User: The target is archease from Methanolobus: MSSEMDIDYEYLEHTADVRFRAYGKSLEQAFENAALAMLNVMVETSSVNNSLSVNIELTSFDLDSLLFEWLSEILFVFEVDELVFGRIEVNKITVDEDNEQCSLEATLYGESIDLSVHVFDTEVKAATYNDMRIENSDAGWMIQATVDT

The starting binder is a 66-residue minibinder: LNENEILKVTANGKDFYLKAGASPMEVFEEAKEIFKDDGYSEGELKEIAKKAFITNEALVWFLRAQ

Folding the sequences together gives this model.
């Protein structure tokens, strides 16, 4: 049996997509980490100075659509406001199944994009519903999402 | 659905004709042109463009699932 441990890199499949799983002890933490996973496709978030903040308030029909809108909102603010984020705080997610309403309140911490400082890798063009999963277990929450690159 | 296909989405009472793959900035520039005479602030134009962008992305996914 040949050993994969003899190689430094391996790319298995070339696609226009990136898939990730994000975890949290709470739904709020899982949404925070989903946002960080998407942002880290594009930039090393640990390199960002969190000197300013942006507030986000969203309402949607269910958790899947809330996640889609959450990721899409971040992409919009990143591109249009030319901001990059190093810290994501989801303050509250409210689920009201009786009224088919979910809401999210969050704060994004970061700074204006500065190409002399920030090193960007892969562009994320869009969030998708492809293979989207939001699951709760005794271990916590898991979010699986796919973004177009 | 190919990324150059043009889709129609409506936001704030006017139609956007956007590529399926339209970026947030492309939608924002389109909103500025479409609403140039409506007296919206830049912040209001961003909110309009954000709605159009998210709607376009959802429509793209819906059409791909067909």
């Amino acid at each position: 049996m040949s050993s994969e441990m003899d190689i430094d890199y391996e790319y298995l499949e070339h696609t226009a997509d990136v898939r990730f799983r994000a975890y949290g002890k709470s739904l709020e933490q899982a949404f925070e980490n989903a946002a960080l996973a998407m942002l880290n496709v594009m930039v090393e978030t640990s390199s960002v100075n969190n000197s300013l903040s942006v507030n986000i308030e969203l309402t949607s029909f269910d958790l899947d659509s809330l996640l889609f809108e959450w990721l899409s909102e971040i992409l919009f603010v990143f591109e249009v406001d030319e901001l990059v984020f190093g810290r994501i705080e989801v303050n509250k997610i409210t689920v009201d199944e009786d009224n088919e309403q979910c809401s999210l309140e969050a704060t994004l911490y970061g700074e204006s994009i500065d190409l002399s400082v920030h090193v960007f890798d892969t562009e994320v063009k869009a969030a998708t519903y492809n293979d989207m999963r939001i699951e709760n277990s005794d271990a916590g929450w898991m979010i699986q999402a796919t973004v177009d690159t | 659905l190919n990324e150059n296909e043009i889709l129609k989405v409506t936001a704030n009472g006017k139609d956007f004709y956007l590529k399926a793959g339209a970026s947030p900035m492309e939608v924002f520039e389109e909103a500025k042109e479409i609403f140039k005479d409506d007296g919206y602030s830049e912040g209001e134009l961003k909110e309009i463009a954000k709605k159009a962008f998210i709607t376009n992305e959802a429509l793209v996914w819906f059409l791909r699932a067909q």

Where do they meet?

Model: The binder's second helix, helped by its first, lies along a target helix that exposes Phe68, Phe76 and Val80 among the acidic Glu73, Glu79 and Asp81. The site continues across the target's Ala126 and Asp148, on strands, and a loop bearing Tyr129. All structures and binding outcomes here are predictions, with no affinity measurements behind them.

User: What happens on changing the binder's proline 24 to alanine?

Model: Predicted binding is essentially unchanged. In the first helix, Ala24 rests against the target's Phe76 and Glu79 as proline does, and adds a backbone hydrogen bond to Glu79. The ring seems dispensable, but the starting design remains the baseline, the best so far.

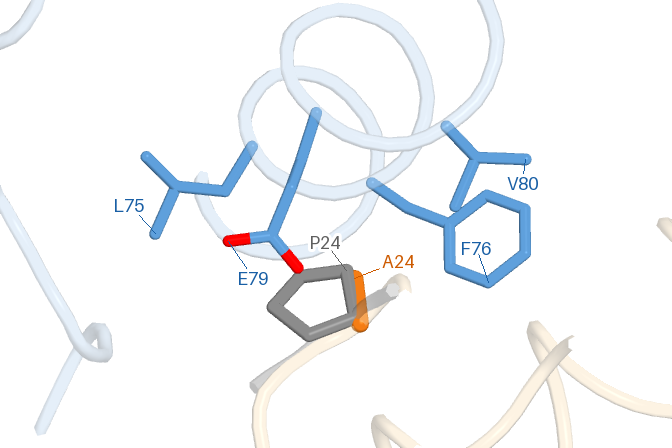
Proline 24 to alanine near Phe76 and Glu79, with the old side chain gray, the new orange and target residues blue. Throughout, dashed lines are the polar contacts of just the one model drawn; a bond that most other predictions lack is treated as absent in the text.

User: And proline 24 to phenylalanine, with alanine 58 to leucine?

Model: The pair is predicted to bind far worse. Pro24 normally touches the target's Phe76 and Glu79, and Ala58, in the second helix, touches Phe68. Both replacements are bulkier, so crowding is plausible, but the variant has no reliable placement to confirm it.

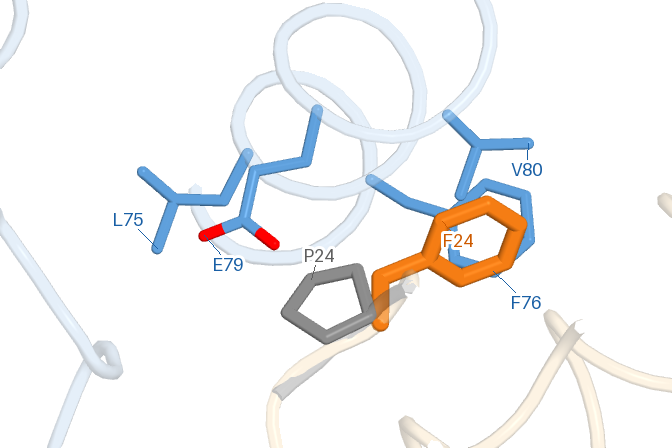
Proline 24 to phenylalanine, overlaid on the earlier pose, near the target's Phe76 and Glu79.

User: Lysine 46 to leucine, with phenylalanine 53 to methionine?

Model: The calculation strongly disfavors this candidate. In the second helix, it gives up the charge pairing Lys46 with the target's Asp81, and the ring lying against Ser72 and Phe76. Either loss could matter, and the new binding arrangement is too uncertain to read.

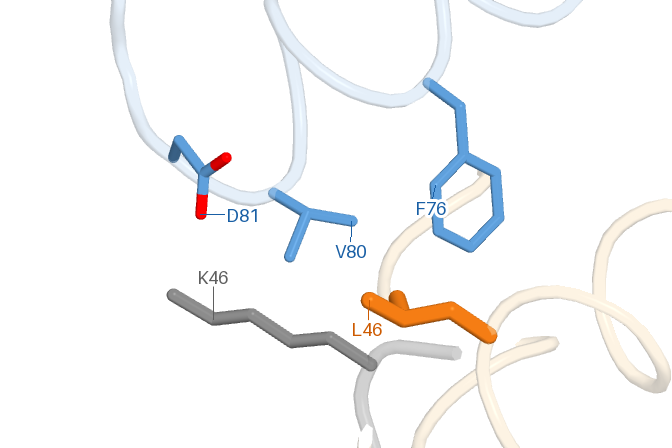
Lysine 46 to leucine beside the target's Val80 and Asp81.

User: What about proline 24 to isoleucine and phenylalanine 28 to methionine?

Model: Predicted binding is sharply reduced. Branched isoleucine may fit poorly by the target's Phe76, or flexible methionine may cover Val80 less well than Phe28 does. Without a trustworthy pose, both ideas remain guesses.

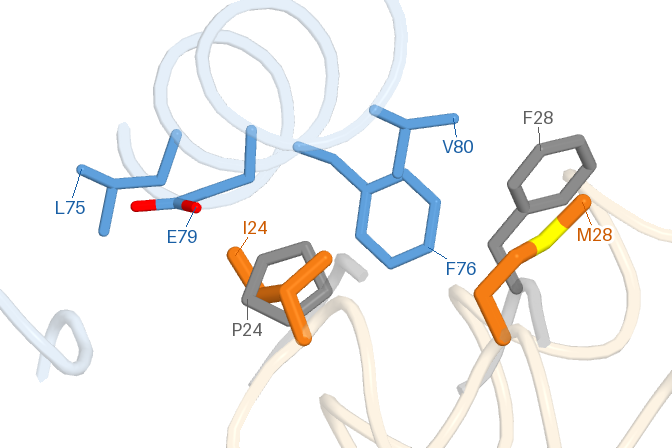
Proline 24 to isoleucine and phenylalanine 28 to methionine near the target's Phe76 and Val80.

User: Phenylalanine 53 to tryptophan?

Model: This candidate is predicted to bind better. Trp53 keeps the contacts with the target's Ser72 and Phe76 and also reaches Leu75, so the larger ring probably buries more nonpolar surface. It joins the baseline.

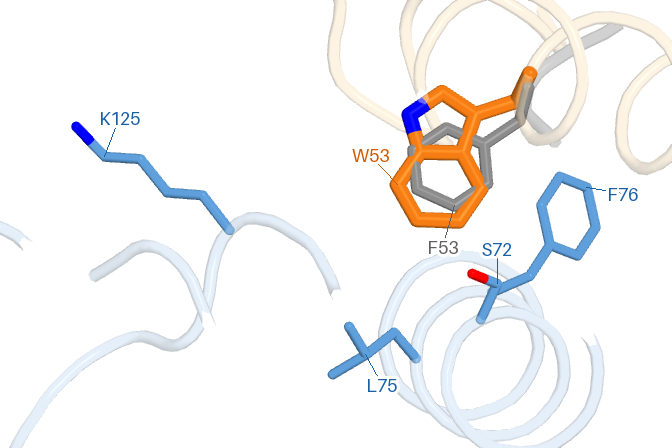
Phenylalanine 53 to tryptophan by the target's Ser72, Leu75 and Phe76.

User: Alanine 11 to valine?

Model: The calculation finds little difference. This position, on the binder's first strand, makes no lasting target contact with either side chain. Elsewhere, the binder's Arg64 loses its salt bridge to Asp148 at no evident cost. Ala11 stays.

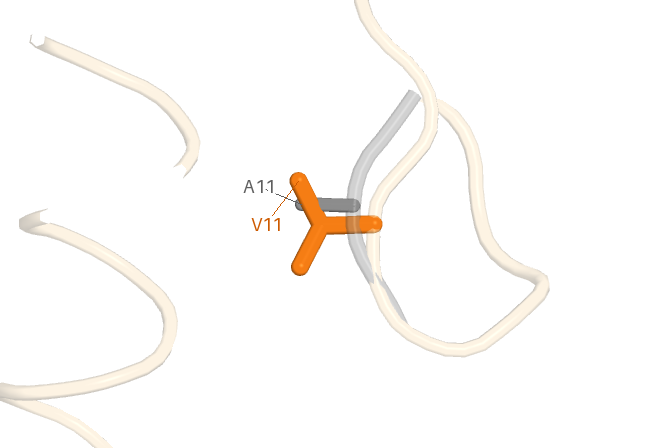
Alanine 11 to valine, with no target residue close enough to show.

User: How does lysine 50 to valine fare?

Model: It is predicted to bind worse. In the second helix, Val50 still touches the target's Glu73 and Phe76 but cannot form lysine's salt bridge to Glu73. That loss probably outweighs the packing gained elsewhere, such as the binder's Ile54 against Glu69.

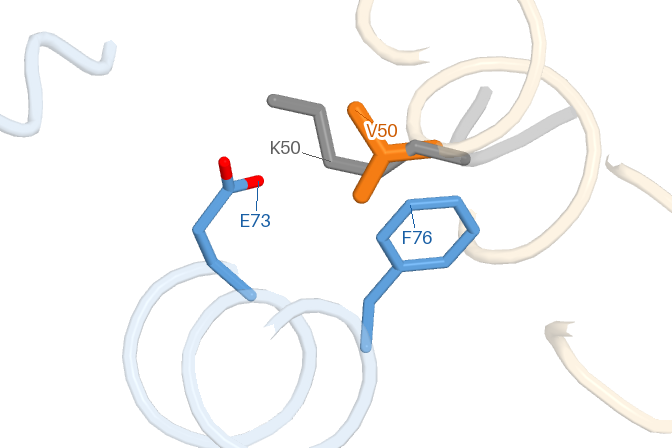
Lysine 50 to valine facing the target's Glu73 and Phe76.

User: Lysine 46 to tyrosine, with glutamate 57 to arginine?

Model: Predicted binding stays about level. Tyr46 trades the salt bridge with the target's Asp81 for a hydrogen bond and spreads over Phe76, Val80 and Asp81. Further along the helix, Arg57 keeps the Ala126 contact and pairs with Asp148. These appealing contacts bring no net gain, so neither change is adopted here.

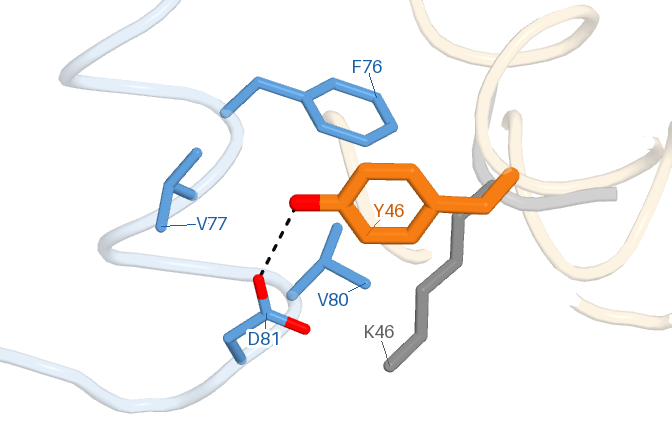
Lysine 46 to tyrosine near the target's Phe76, Val80 and Asp81.

User: Glutamate 57 to arginine, with tryptophan 61 to serine?

Model: Together they are predicted to stabilize the complex. Where glutamate touches only the target's Ala126, Arg57 also meets Phe68 and forms a salt bridge with Asp148. Ser61 replaces tryptophan's packing on Thr128, Tyr129 and Asn130 with a hydrogen bond to the Tyr129 backbone. Better charge matching and less bulk at the loop may both help, though their shares are unknown. Both enter the baseline.

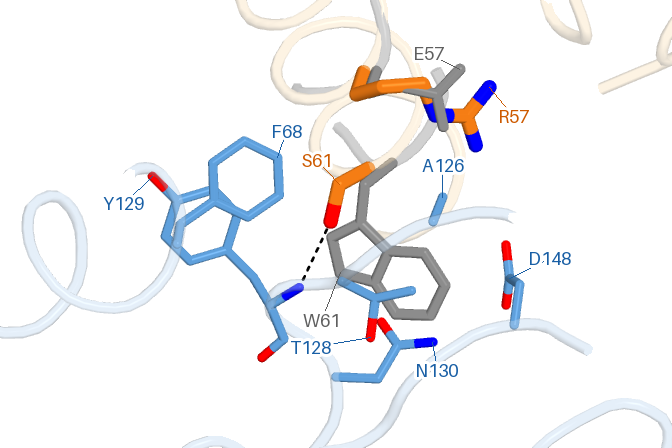
Tryptophan 61 to serine and glutamate 57 to arginine near the target's Tyr129 and Asp148.

User: Proline 24 to valine and methionine 25 to valine?

Model: This pair is heavily disfavored by the calculation. Val24 keeps proline's contacts and adds the target's Val80, but Val25 only grazes Glu79, where methionine both packs and makes a backbone hydrogen bond. Adjacent branched residues may also strain the first helix.

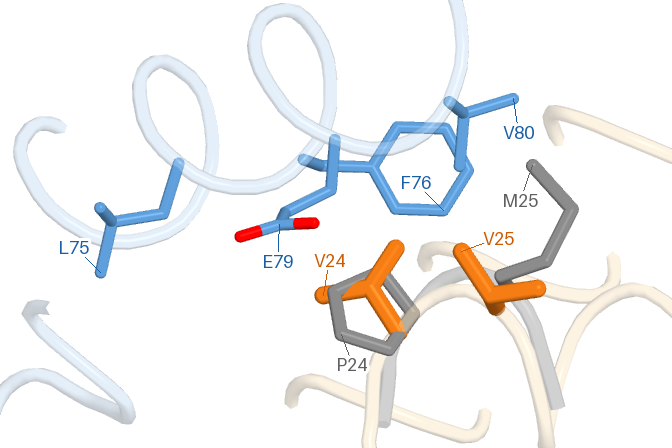
Proline 24 and methionine 25, each to valine, near the target's Glu79 and Val80.

User: Alanine 58 to methionine, with serine 61 to tyrosine?

Model: Predicted binding falls steeply. Met58 touches the target's Phe68 as alanine does, while Tyr61 leans on Tyr129 without serine's backbone hydrogen bond. The missing bond or the added bulk could be responsible.

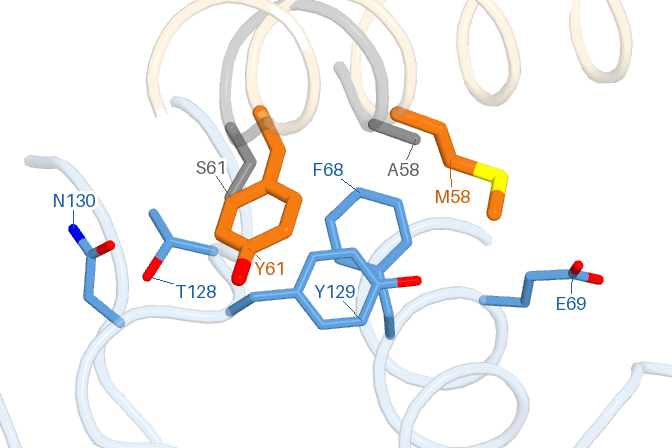
Serine 61 to tyrosine and alanine 58 to methionine by the target's Phe68 and Tyr129.

User: Methionine 25 to tryptophan, with arginine 57 to tyrosine?

Model: The candidate is predicted to bind much worse. Trp25 loses methionine's hold on the target's Glu79, merely brushing it and Val80. Tyr57 keeps Ala126 but leaves Phe68, and offers Asp148 a hydrogen bond in place of a salt bridge. The binder's Glu47 also sits near the target's Glu73, where like charges may repel.

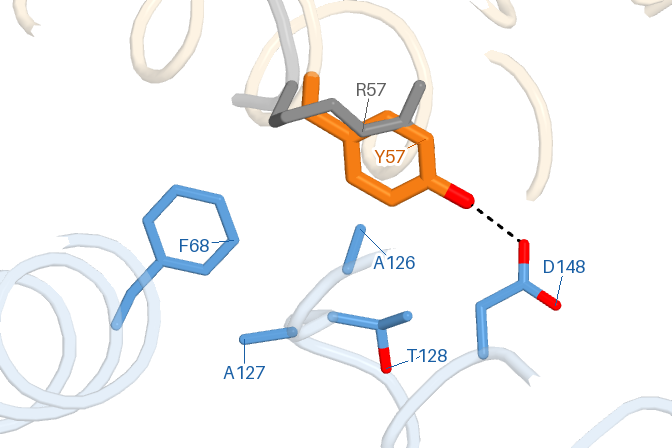
Arginine 57 to tyrosine near the target's Phe68, Ala126 and Asp148.

User: Phenylalanine 28 to tyrosine and lysine 46 to glycine?

Model: They are predicted to destabilize the complex greatly. Both positions lose their packing on the target's Val80, and Gly46, which scarcely reaches Phe76, has no side chain to pair with Asp81. Uncovering this end of the site is a likely cause, and glycine may also loosen the helix.

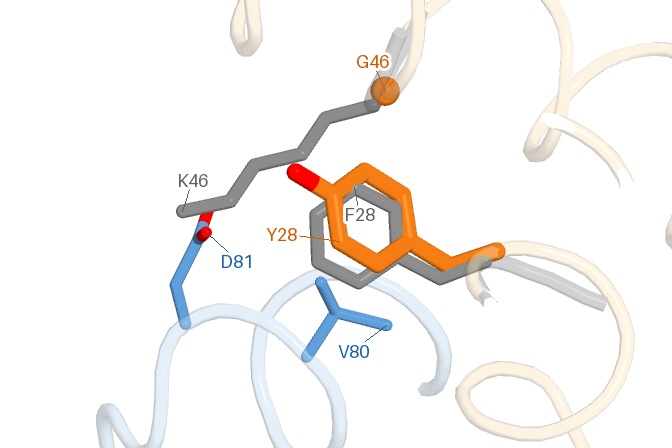
Lysine 46 to glycine and phenylalanine 28 to tyrosine by the target's Val80 and Asp81.

User: Alanine 58 to leucine on its own?

Model: Predicted binding is reduced. Leu58 keeps the target's Phe68 and reaches Tyr129, but the binder's Met25 stops packing against Glu79. Extra bulk may shift how the binder sits, which would fit the earlier pairs with leucine or methionine here.

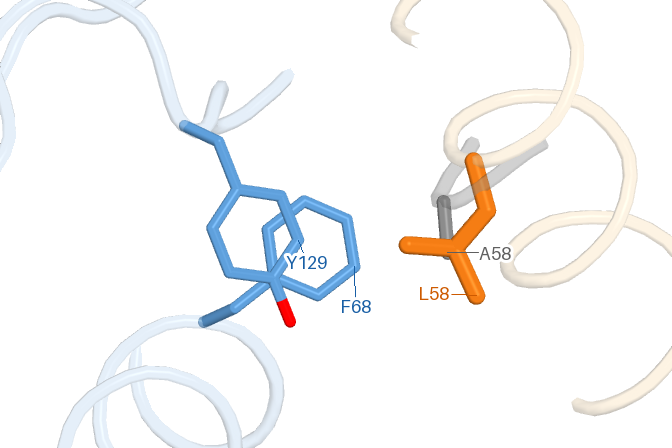
Alanine 58 to leucine beside the target's Phe68 and Tyr129.

User: Glutamate 3 to aspartate, with lysine 46 to tyrosine?

Model: The calculation favors this candidate, and both changes are kept. Position 3 lies in a loop with no steady target contact before or after. Tyr46 again exchanges the salt bridge for a hydrogen bond to the target's Asp81 and covers Phe76 and Val80, while the binder's Met25 shifts from Glu79 to Val80. Tyrosine seems the likelier contributor, but it is not tested alone, and its earlier pairing shows no gain.

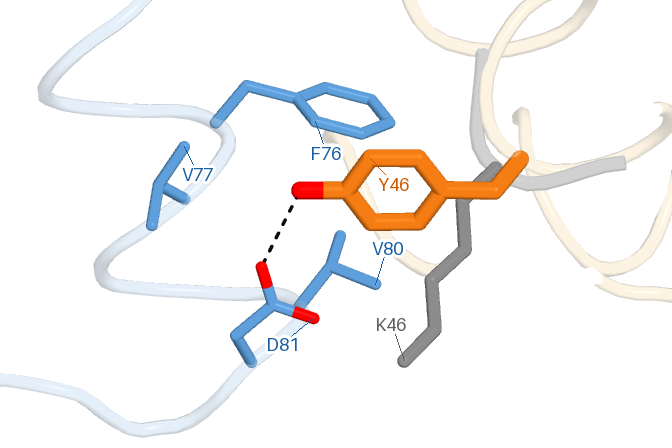
Lysine 46 to tyrosine against the target's Phe76, Val80 and Asp81.

User: Lysine 50 to arginine?

Model: It is predicted to bind far worse. Arg50 retains the salt bridge to the target's Glu73 and the Phe76 contact, losing only lysine's packing against Glu73. That hardly explains so large a drop, but with the valine result it suggests that shape matters alongside charge.

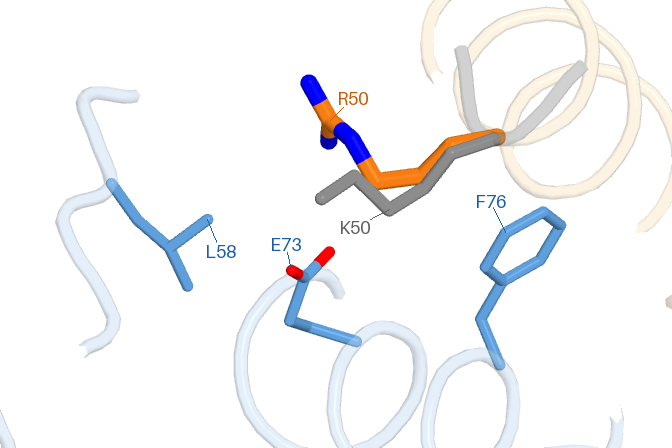
Lysine 50 to arginine near the target's Glu73 and Phe76.

User: Asparagine 4 to aspartate and alanine 11 to valine?

Model: Predicted binding is about the same. Neither the loop position nor the strand position engages the target, before or after, and the baseline stands.

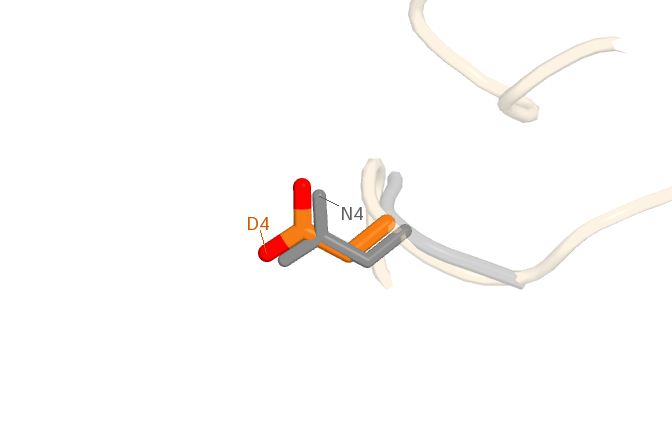
Asparagine 4 to aspartate, with no target residue in range.

User: Asparagine 56 to leucine?

Model: Predicted binding is improved, and Leu56 is kept. The contacts do not explain why: neither side chain steadily touches the target, and the binder's Arg57 loses its salt bridge to Asp148. Leucine suits helices better than asparagine, so it may steady the second helix.

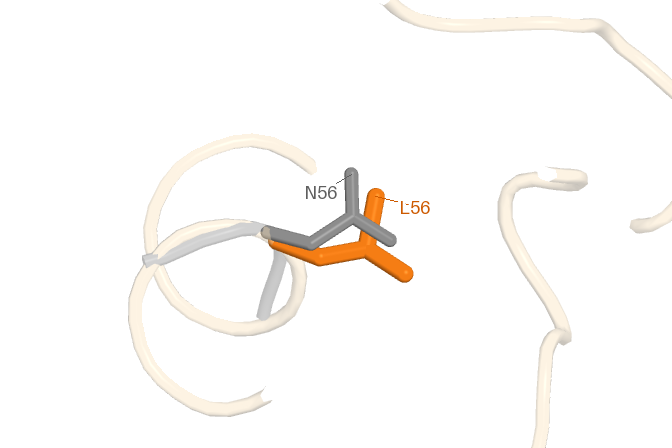
Asparagine 56 to leucine, with no target residue near enough to draw.

User: Which design comes out best, and what does this target want?

Model: That last candidate is the best: LNDNEILKVTANGKDFYLKAGASPMEVFEEAKEIFKDDGYSEGELYEIAKKAWITLRALVSFLRAQ

It carries Asp3, Tyr46, Trp53, Leu56, Arg57 and Ser61, and is predicted to bind far better than the start, with a confidently modelled interface.

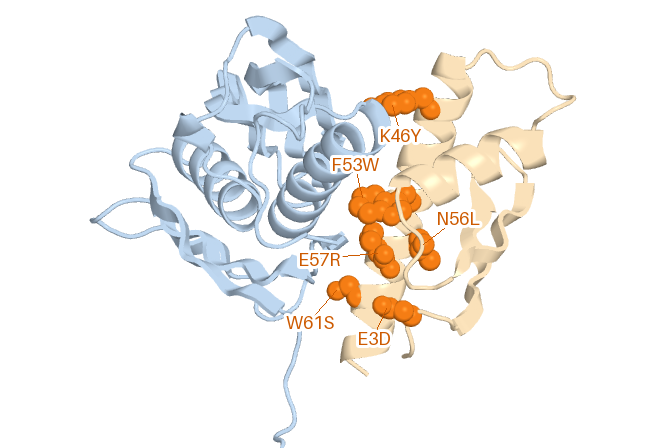
The whole final complex, with the target pale blue, the binder pale orange and changed side chains as orange spheres.

The predictions favor nonpolar cover along the target's helix. The binder's Trp53 lies over Leu75 and Phe76, Ile54 and Ala58 meet Phe68, and Met25, Phe28 and Tyr46 gather around Val80. Polar partners complete the site: Lys50 for the target's Glu73, the Tyr46 hydroxyl for Asp81, Arg64 for Asp148 and Ser61 for the Tyr129 backbone. Arg57 is favored together with Ser61, though its salt bridge appears dispensable, and helix-friendly leucine is favored at 56.

The calculations argue against enlarging Ala58 or replacing Lys50, even with arginine. More tentatively, since the evidence comes from paired changes, they favor keeping proline or alanine at binder position 24, methionine at 25, phenylalanine at 28 and a small polar residue at 61, and avoiding changes that uncover the target's Val80.